The target is the dihydrolipoyllysine-residue acetyltransferase component of a bacterial pyruvate dehydrogenase complex, possibly a single domain of it: MKVEVLLPQWGMGMSEGTITSWLKKVGDRVQEDEPLAEIEAEKATQELESPAAGTLAEILVEEGQETKVRTVIAIIETD

The starting antibody Fv has a heavy chain (HC) and a light chain (LC), each numbered sequentially: VH: EVQLVESGGGLVQPGGSLRLSCAASGYTISTHRMNWVRQAPGKGLEWMGWIHAIFDQTIYADSVKGRFTFSLDTSKSTAYLQMNSLRAEDTAVYYCARASDYFGLRYWGQGTLVTVSS VL: DIQMTQSPSSLSASVGDRVTITCKASQNVNKFLAWYQQKPGKAPKALIYSASRLQSGVPYRFSGSGSGTDFTLTISSLQPEDFATYYCQQYDSDPYTFGQGTKVEIK

Modelled complex:
């Protein structure tokens, strides 16, 4: 089963964020709530946590690319 | 495991003030929105707003804006709800709940009862 | 503000029945829709997130469907412990809003 990882909207005025670092690679096993990436938004950086346990199957947005909130940025394959 | 425990509820007179606490464990309190939700006796759930420490942002529902204040003490892993100018219609069970864009309000405390009455 | 309207407001059903509760949003909330169960005297319990995803530990007889404005919670075979009030909630945009609740009574 595929779970889409979205760029989160943490703040009310947040329209974009930038992935400053991917903390996992395609093929890595991840747990629910495990950090996947660091995201910079509104002059703060926070870790994005995995929504599901599984395998990080795809990374769709590169580091340094300003990206709209709720854009699909990665795919987790569960089972 | 994530746990949330509210405290500080009780009986208070109209016009009074009360501070509720939400002790969080099993995660770093600053990483997620902390929501407050209340439920008047026999009524539905009413979202009151949220606070997110890292982005220093709070959002209040219109029903509590100006009278209620959310805060966090990250060193104590505790969220606070300061209630001022309390009214009879503020009588409710007050819950804290952790949210994310993905899970909604996944983790809830047990609630604490606030009764506003003469 | 986005209004969330549940139907029905209450229902009675027998053990083993298929129960369907609907939730309609006044504007598009994409898939940012959750369902909660609340038993008398207890805190709400999360059942469904992202319209259709089961929260951990929730029995498989619960399922959610829909996107946009029309959402459904289904209990495939009602059990005695499913007597509760069910709430939908959108978390697409602030202010987050709950439906008015649906009380499910077992007969």
């Amino acid at each position: 089963m595929k779970v889409e990882v979205l760029l989160p909207q943490w703040g009310m005025g947040m329209s974009e964020g930038t992935i400053t670092s991917w903390l996992k690679k395609v093929g890595d096993r991840v747990q629910e709530d495990e950090p996947l990436a660091e995201i910079e938004a509104e002059k703060a950086t926070q870790e994005l946590e995995s929504p599901a346990a599984g395998t990080l199957a795809e990374i769709l947005v590169e580091e340094g690319q300003e990206t709209k909130v709720r854009t699909v940025i990665a795919i987790i394959e569960t089972d | 495991e994530v746990q949330l425990v509210e405290s500080g509820g009780g009986l208070v007179q109209p016009g009074g003030s009360l501070r509720l606490s939400c002790a969080a464990s099993g995660y770093t309190i600053s990483t997620h929105r902390m929501n407050w939700v209340r439920q008047a006796p026999g009524k539905g759930l009413e979202w009151m707003g949220w606070i997110h420490a890292i982005f220093d942002q709070t959002i209040y529902a219109d029903s509590v804006k100006g009278r209620f204040t959310f805060s966090l003490d990250t060193s104590k892993s505790t969220a606070y709800l300061q209630m001022n100018s309390l009214r009879a219609e503020d009588t409710a069970v007050y819950y804290c709940a952790r949210a994310s864009d993905y899970f909604g309000l996944r983790y809830w405390g047990q609630g604490t009862l606030v009764t506003v009455s003469s | 503000d986005i209004q969330m309207t549940q139907s029905p407001s209450s229902l009675s059903a027998s053990v083993g029945d298929r129960v369907t509760i609907t939730c309609k949003a006044s504007q598009n909330v994409n898939k940012f829709l959750a369902w909660y169960q609340q038993k008398p005297g207890k805190a709400p319990k999360a059942l469904i997130y992202s319209a259709s995803r089961l929260q951990s530990g929730v029995p498989y007889r619960f399922s959610g469907s829909g996107s946009g404005t029309d959402f459904t919670l289904t209990i495939s075979s009602l059990q005695p412990e499913d007597f509760a009030t069910y709430y939908c909630q959108q978390y697409d945009s602030d202010p987050y809003t709950f439906g008015q609740g649906t009380k499910v009574e077992i007969k």

Every structure and outcome here is a model's prediction about the interface, and none is a laboratory measurement.

What happens on changing HC Asp101 to Lys? This CDR-H3 aspartate rests against target Pro8 and Gln9, hydrogen bonding to the Gln9 backbone.

Result: The design is far less likely to bind, by the model, and is dropped. It cannot be placed reliably on the target. Lysine probably forfeits the hydrogen bond while bringing positive charge close to target Arg70.

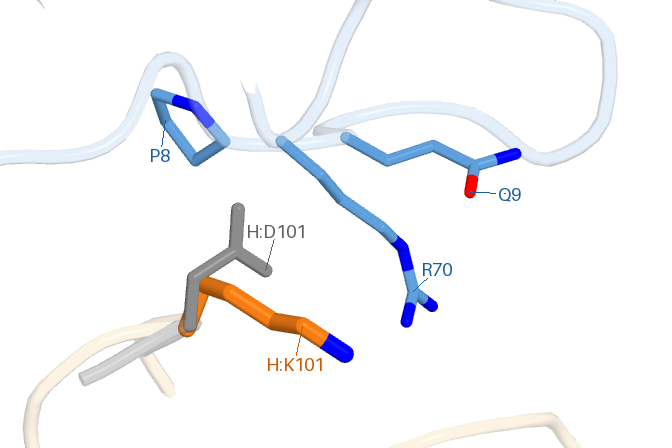
HC Asp101 to Lys near target Pro8, Gln9 and Arg70, with the old side chain gray, the new one orange and target residues blue. In every panel, a dashed line is a polar contact in that particular model; a bond that most other predictions lack is treated as absent in the text.

Does HC Ile59 to Val make a difference? The isoleucine, in CDR-H2, lies against target Met12.

Result: The design scores level with the parent sequence, which stays. Valine still reaches Met12, so the shorter hydrophobic side chain seems sufficient.

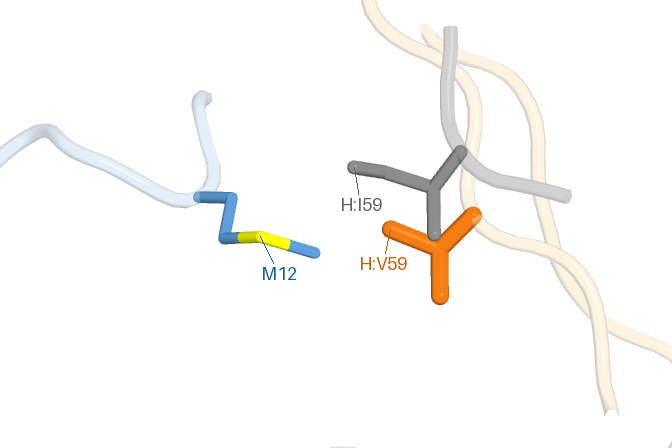
HC Ile59 to Val beside target Met12.

What about HC Tyr107 to Arg, where the CDR-H3 tyrosine only grazes target Asp33?

Result: Predicted binding is essentially unchanged, and the substitution is not kept. Arginine forms a salt bridge with target Glu32, but HC Arg106 already pairs with that residue, which may make the addition redundant.

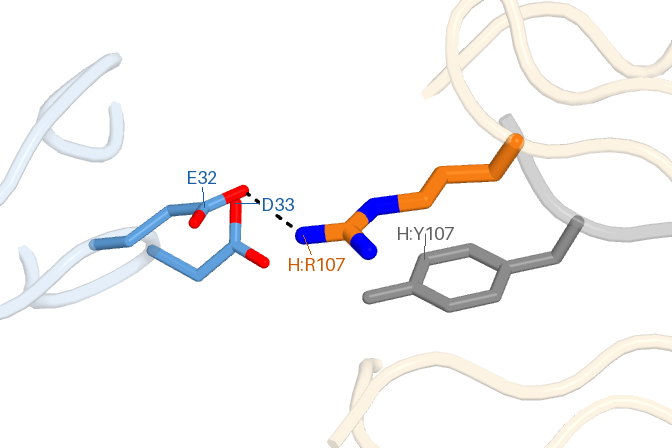
HC Tyr107 to Arg near target Glu32 and Asp33.

How do HC His52 to Lys and HC Phe55 to Leu fare together? Both CDR-H2 rings contact target Trp10, and Phe55 also meets target Ala41.

Result: This is expected to be a much weaker binder, with no dependable binding arrangement, so the parent sequence stands. Lost ring packing or a new charge beside Trp10 could be responsible, but the substitutions cannot be judged separately.

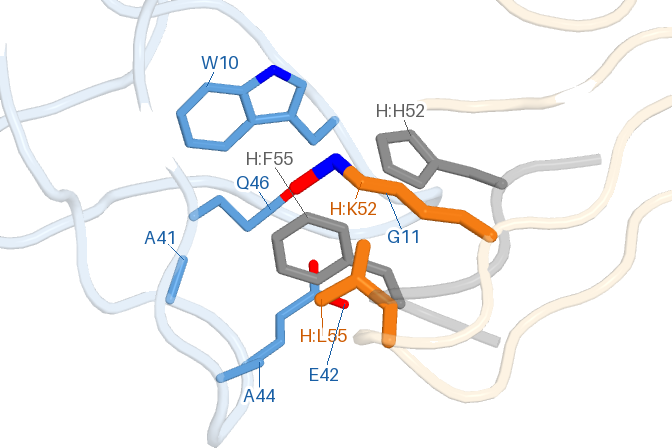
HC His52 to Lys and Phe55 to Leu around target Trp10, Ala41 and their neighbors.

What follows from HC Arg98 to Ala with LC Phe32 to His? The CDR-H3 arginine makes a salt bridge with target Asp33, and the CDR-L1 phenylalanine leans on target Arg70.

Result: The pair scores far below the parent sequence and is discarded. The model settles on no trustworthy complex. Removing a charge pair and making the ring beside Arg70 more polar are both plausible causes.

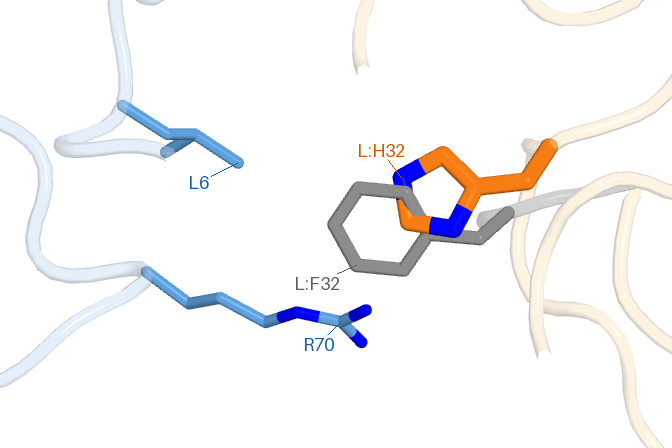
LC Phe32 to His near target Leu6 and Arg70.

And LC Phe32 to Leu with LC Asp92 to Gly? Both original residues engage target Arg70, Phe32 by packing and Asp92, in CDR-L3, through a salt bridge and a backbone hydrogen bond.

Result: The design is about as likely to bind, by the model, and the parent sequence is retained. Leucine preserves the packing, while glycine makes no lasting contact. The salt bridge therefore appears dispensable, at least in this combination.

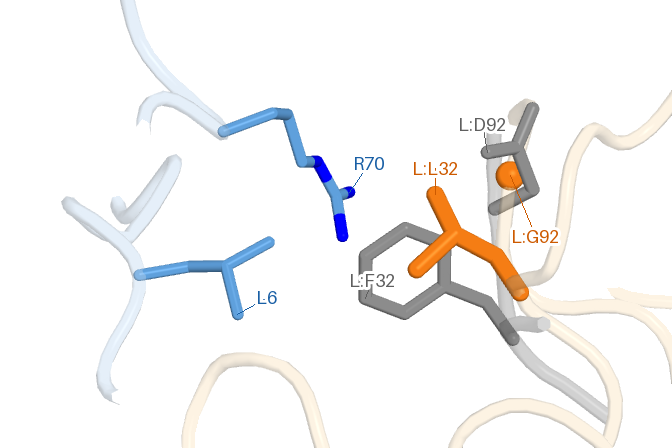
LC Phe32 to Leu and Asp92 to Gly near target Leu6 and Arg70.

What does HC Thr31 to Tyr do? This CDR-H1 threonine forms a backbone hydrogen bond with target Gln46.

Result: The design is expected to be a stronger binder and becomes the parent sequence. Tyrosine keeps the hydrogen bond and also lies against target Gln46 and Glu49. Its broad ring probably covers a part of this strand that threonine cannot reach.

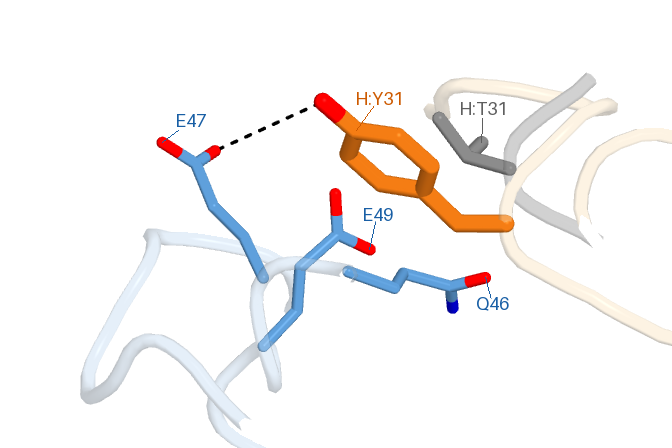
HC Thr31 to Tyr beside target Gln46, Glu47 and Glu49.

How does the model treat HC His52 to Leu, which replaces a ring touching target Trp10?

Result: The two versions score alike, and histidine stays. Leucine also contacts Trp10, suggesting that a ring is optional here. The salt bridge from HC Arg98 to target Asp33 disappears as other contacts shift, without evident net cost.

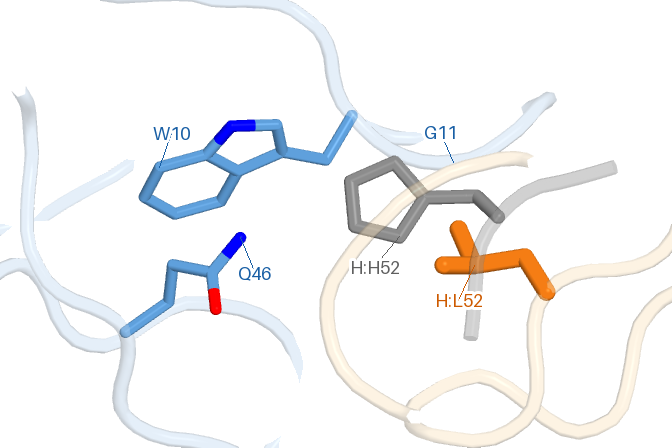
HC His52 to Leu near target Trp10, Gly11 and Gln46.

Does LC Lys31 to Arg matter? The CDR-L1 lysine makes only glancing contact with target Glu4.

Result: No real change in binding is predicted, so the parent sequence carries on. Arginine gains a salt bridge with Glu4, but exposed charge pairs often contribute little because water competes for both partners.

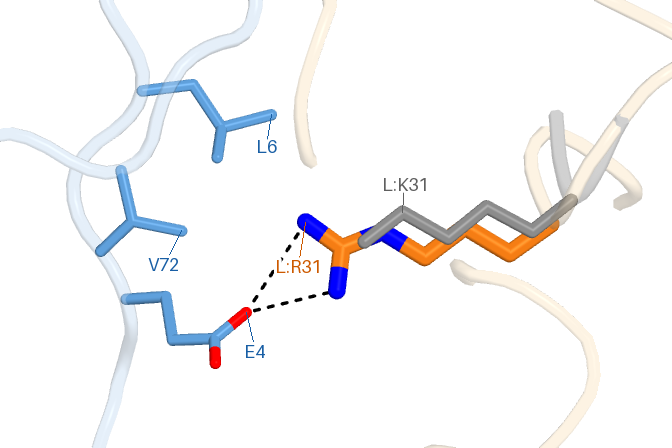
LC Lys31 to Arg near target Glu4, Leu6 and Val72.

What comes of HC Phe103 to His, where the CDR-H3 phenylalanine sits against target Pro51?

Result: This design scores above the parent sequence and replaces it. Histidine retains the packing and adds a hydrogen bond to the Pro51 backbone, while neighboring HC Tyr102 gains contact with target Pro8. The site seems to suit a ring that can also donate a hydrogen bond.

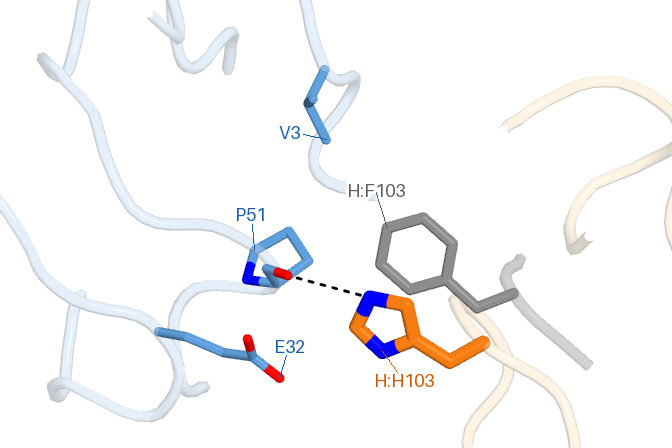
HC Phe103 to His near target Val3, Glu32 and Pro51.

What is the effect of HC Tyr31 to Leu? In the current parent sequence, the tyrosine spans target Gln46 and Glu47 and has a backbone hydrogen bond with Gln46.

Result: The design is less likely to bind, by the model, so tyrosine remains. Leucine holds both interactions with Gln46 but misses Glu47, and some CDR-H3 contacts lapse. Like threonine, it probably covers too little of the strand.

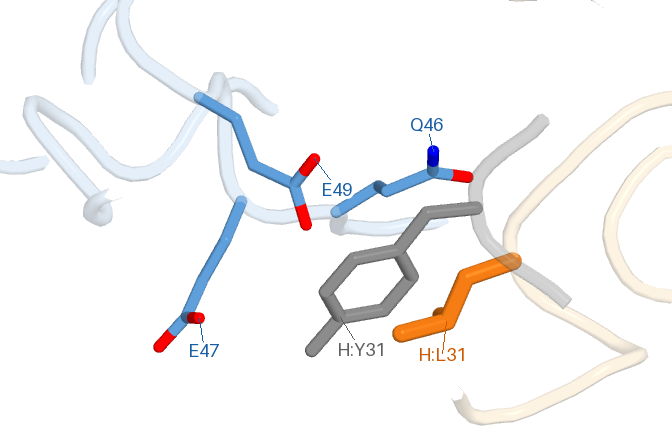
HC Tyr31 to Leu beside target Gln46, Glu47 and Glu49.

How does HC Asp101 to Tyr work alongside HC Arg106 to Lys? Asp101 now hydrogen bonds to the target Gln9 backbone and pairs with target Arg70, while Arg106, also in CDR-H3, pairs with target Glu32.

Result: A stronger binder is expected, and both substitutions enter the parent sequence. Tyr101 spreads across target Leu6, Pro8 and Gln9 and hydrogen bonds to Arg70. Lys106 maintains the salt bridge. Wider packing without a positive charge near Arg70 could explain the gain, though neither substitution is tested alone.

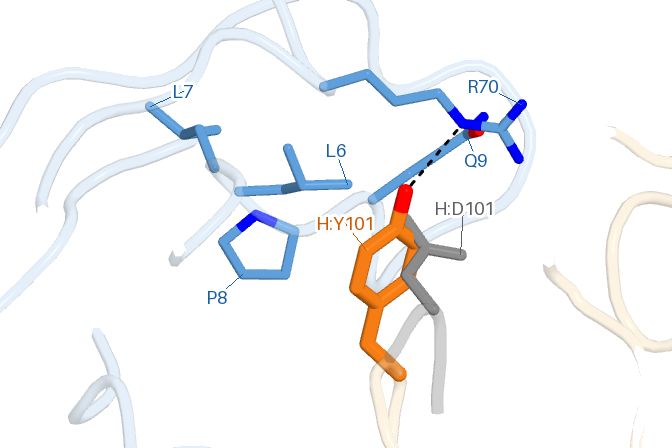
HC Asp101 to Tyr among target Leu6, Leu7, Pro8, Gln9 and Arg70.

What about HC His52 to Phe with HC Tyr102 to His? His52 now just brushes target Trp10 and Gln46. Tyr102 contacts target Leu6, Leu48 and Pro51 and hydrogen bonds to the Leu6 backbone.

Result: The combination scores below the parent sequence and is set aside. Phe52 meets Trp10, and His102 keeps the hydrogen bond and the Pro51 contact but loses the packing against both leucines. A smaller, more polar ring may fit this hydrophobic patch less well.

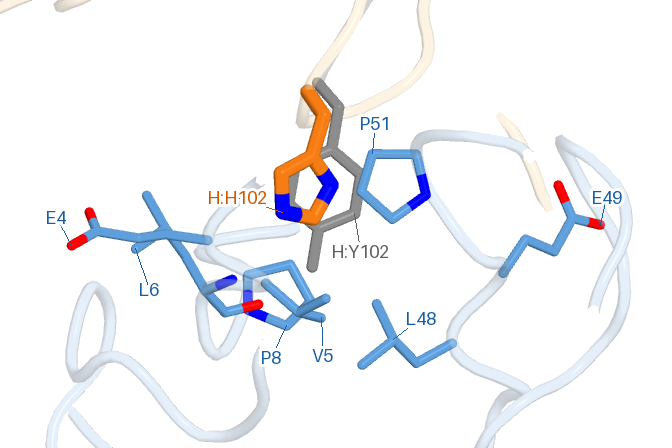
HC Tyr102 to His near target Leu6, Leu48, Pro51 and their neighbors.

What does HC His52 to Phe do alone, replacing that light contact with target Trp10 and Gln46?

Result: It scores about even with the parent sequence and is not adopted. Phenylalanine again rests against Trp10. This points to HC Tyr102 to His as the main cause of the previous design's decline.

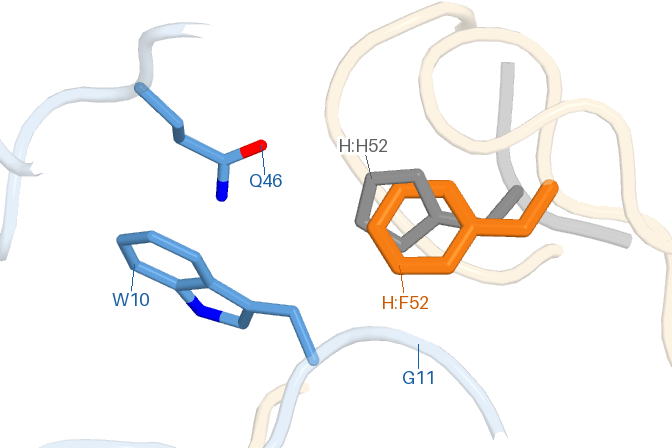
HC His52 to Phe near target Trp10, Gly11 and Gln46.

Does LC Arg53 to Ile alter anything? This CDR-L2 arginine skims target Met1, Val3, Ala52 and Thr78.

Result: The design is neither more nor less likely to bind, by the model, and arginine stays. Isoleucine nestles against Met1 and Val3, a reasonable hydrophobic match that brings no clear benefit.

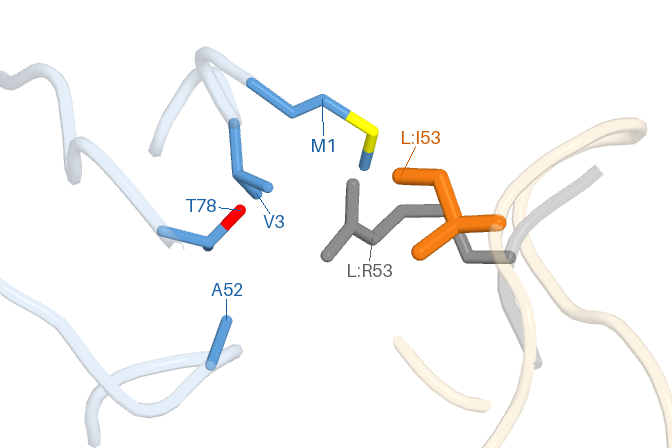
LC Arg53 to Ile near target Met1, Val3, Ala52 and Thr78.

The best design overall scores far above the starting one and has a confidently predicted interface. It carries HC Thr31 to Tyr, Asp101 to Tyr, Phe103 to His and Arg106 to Lys: VH: EVQLVESGGGLVQPGGSLRLSCAASGYTISYHRMNWVRQAPGKGLEWMGWIHAIFDQTIYADSVKGRFTFSLDTSKSTAYLQMNSLRAEDTAVYYCARASYYHGLKYWGQGTLVTVSS VL: DIQMTQSPSSLSASVGDRVTITCKASQNVNKFLAWYQQKPGKAPKALIYSASRLQSGVPYRFSGSGSGTDFTLTISSLQPEDFATYYCQQYDSDPYTFGQGTKVEIK

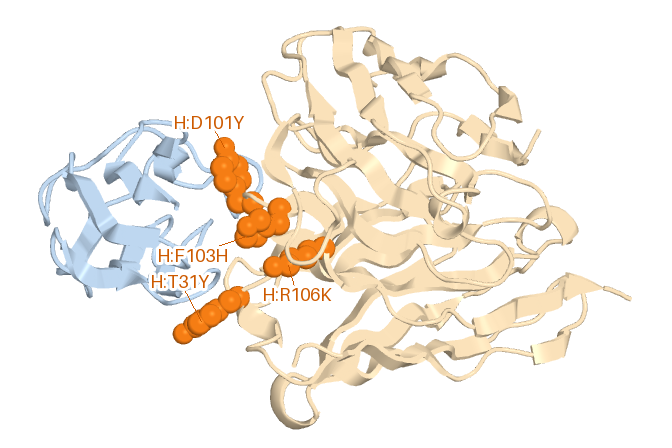
The final complex, with the target pale blue, the binder pale orange and the changed side chains as orange spheres.

For this target, the predictions favor rings that combine packing with hydrogen bonding. CDR-H3 supplies HC Tyr101 over target Leu6, Pro8 and Gln9, HC Tyr102 against target Leu6, Leu48 and Pro51, and HC His103 at the Pro51 backbone. In CDR-H1, HC Tyr31 covers the strand at target Gln46.

Around these, the modelled interface has HC Phe55 against target Trp10, HC Arg33 and Gln57 bonding to that target loop's backbone, and a positive side chain at HC 106 facing target Glu32. HC 52 accepts histidine, leucine or phenylalanine, and HC 59 isoleucine or valine. Extra salt bridges from HC 107 or LC 31 bring no predicted gain.

The predictions argue against lysine at HC 101, smaller side chains at HC 31 and, probably, histidine at HC 102. They also disfavor two pairs whose members remain unseparated: HC Lys52 with HC Leu55, and HC Ala98 with LC His32.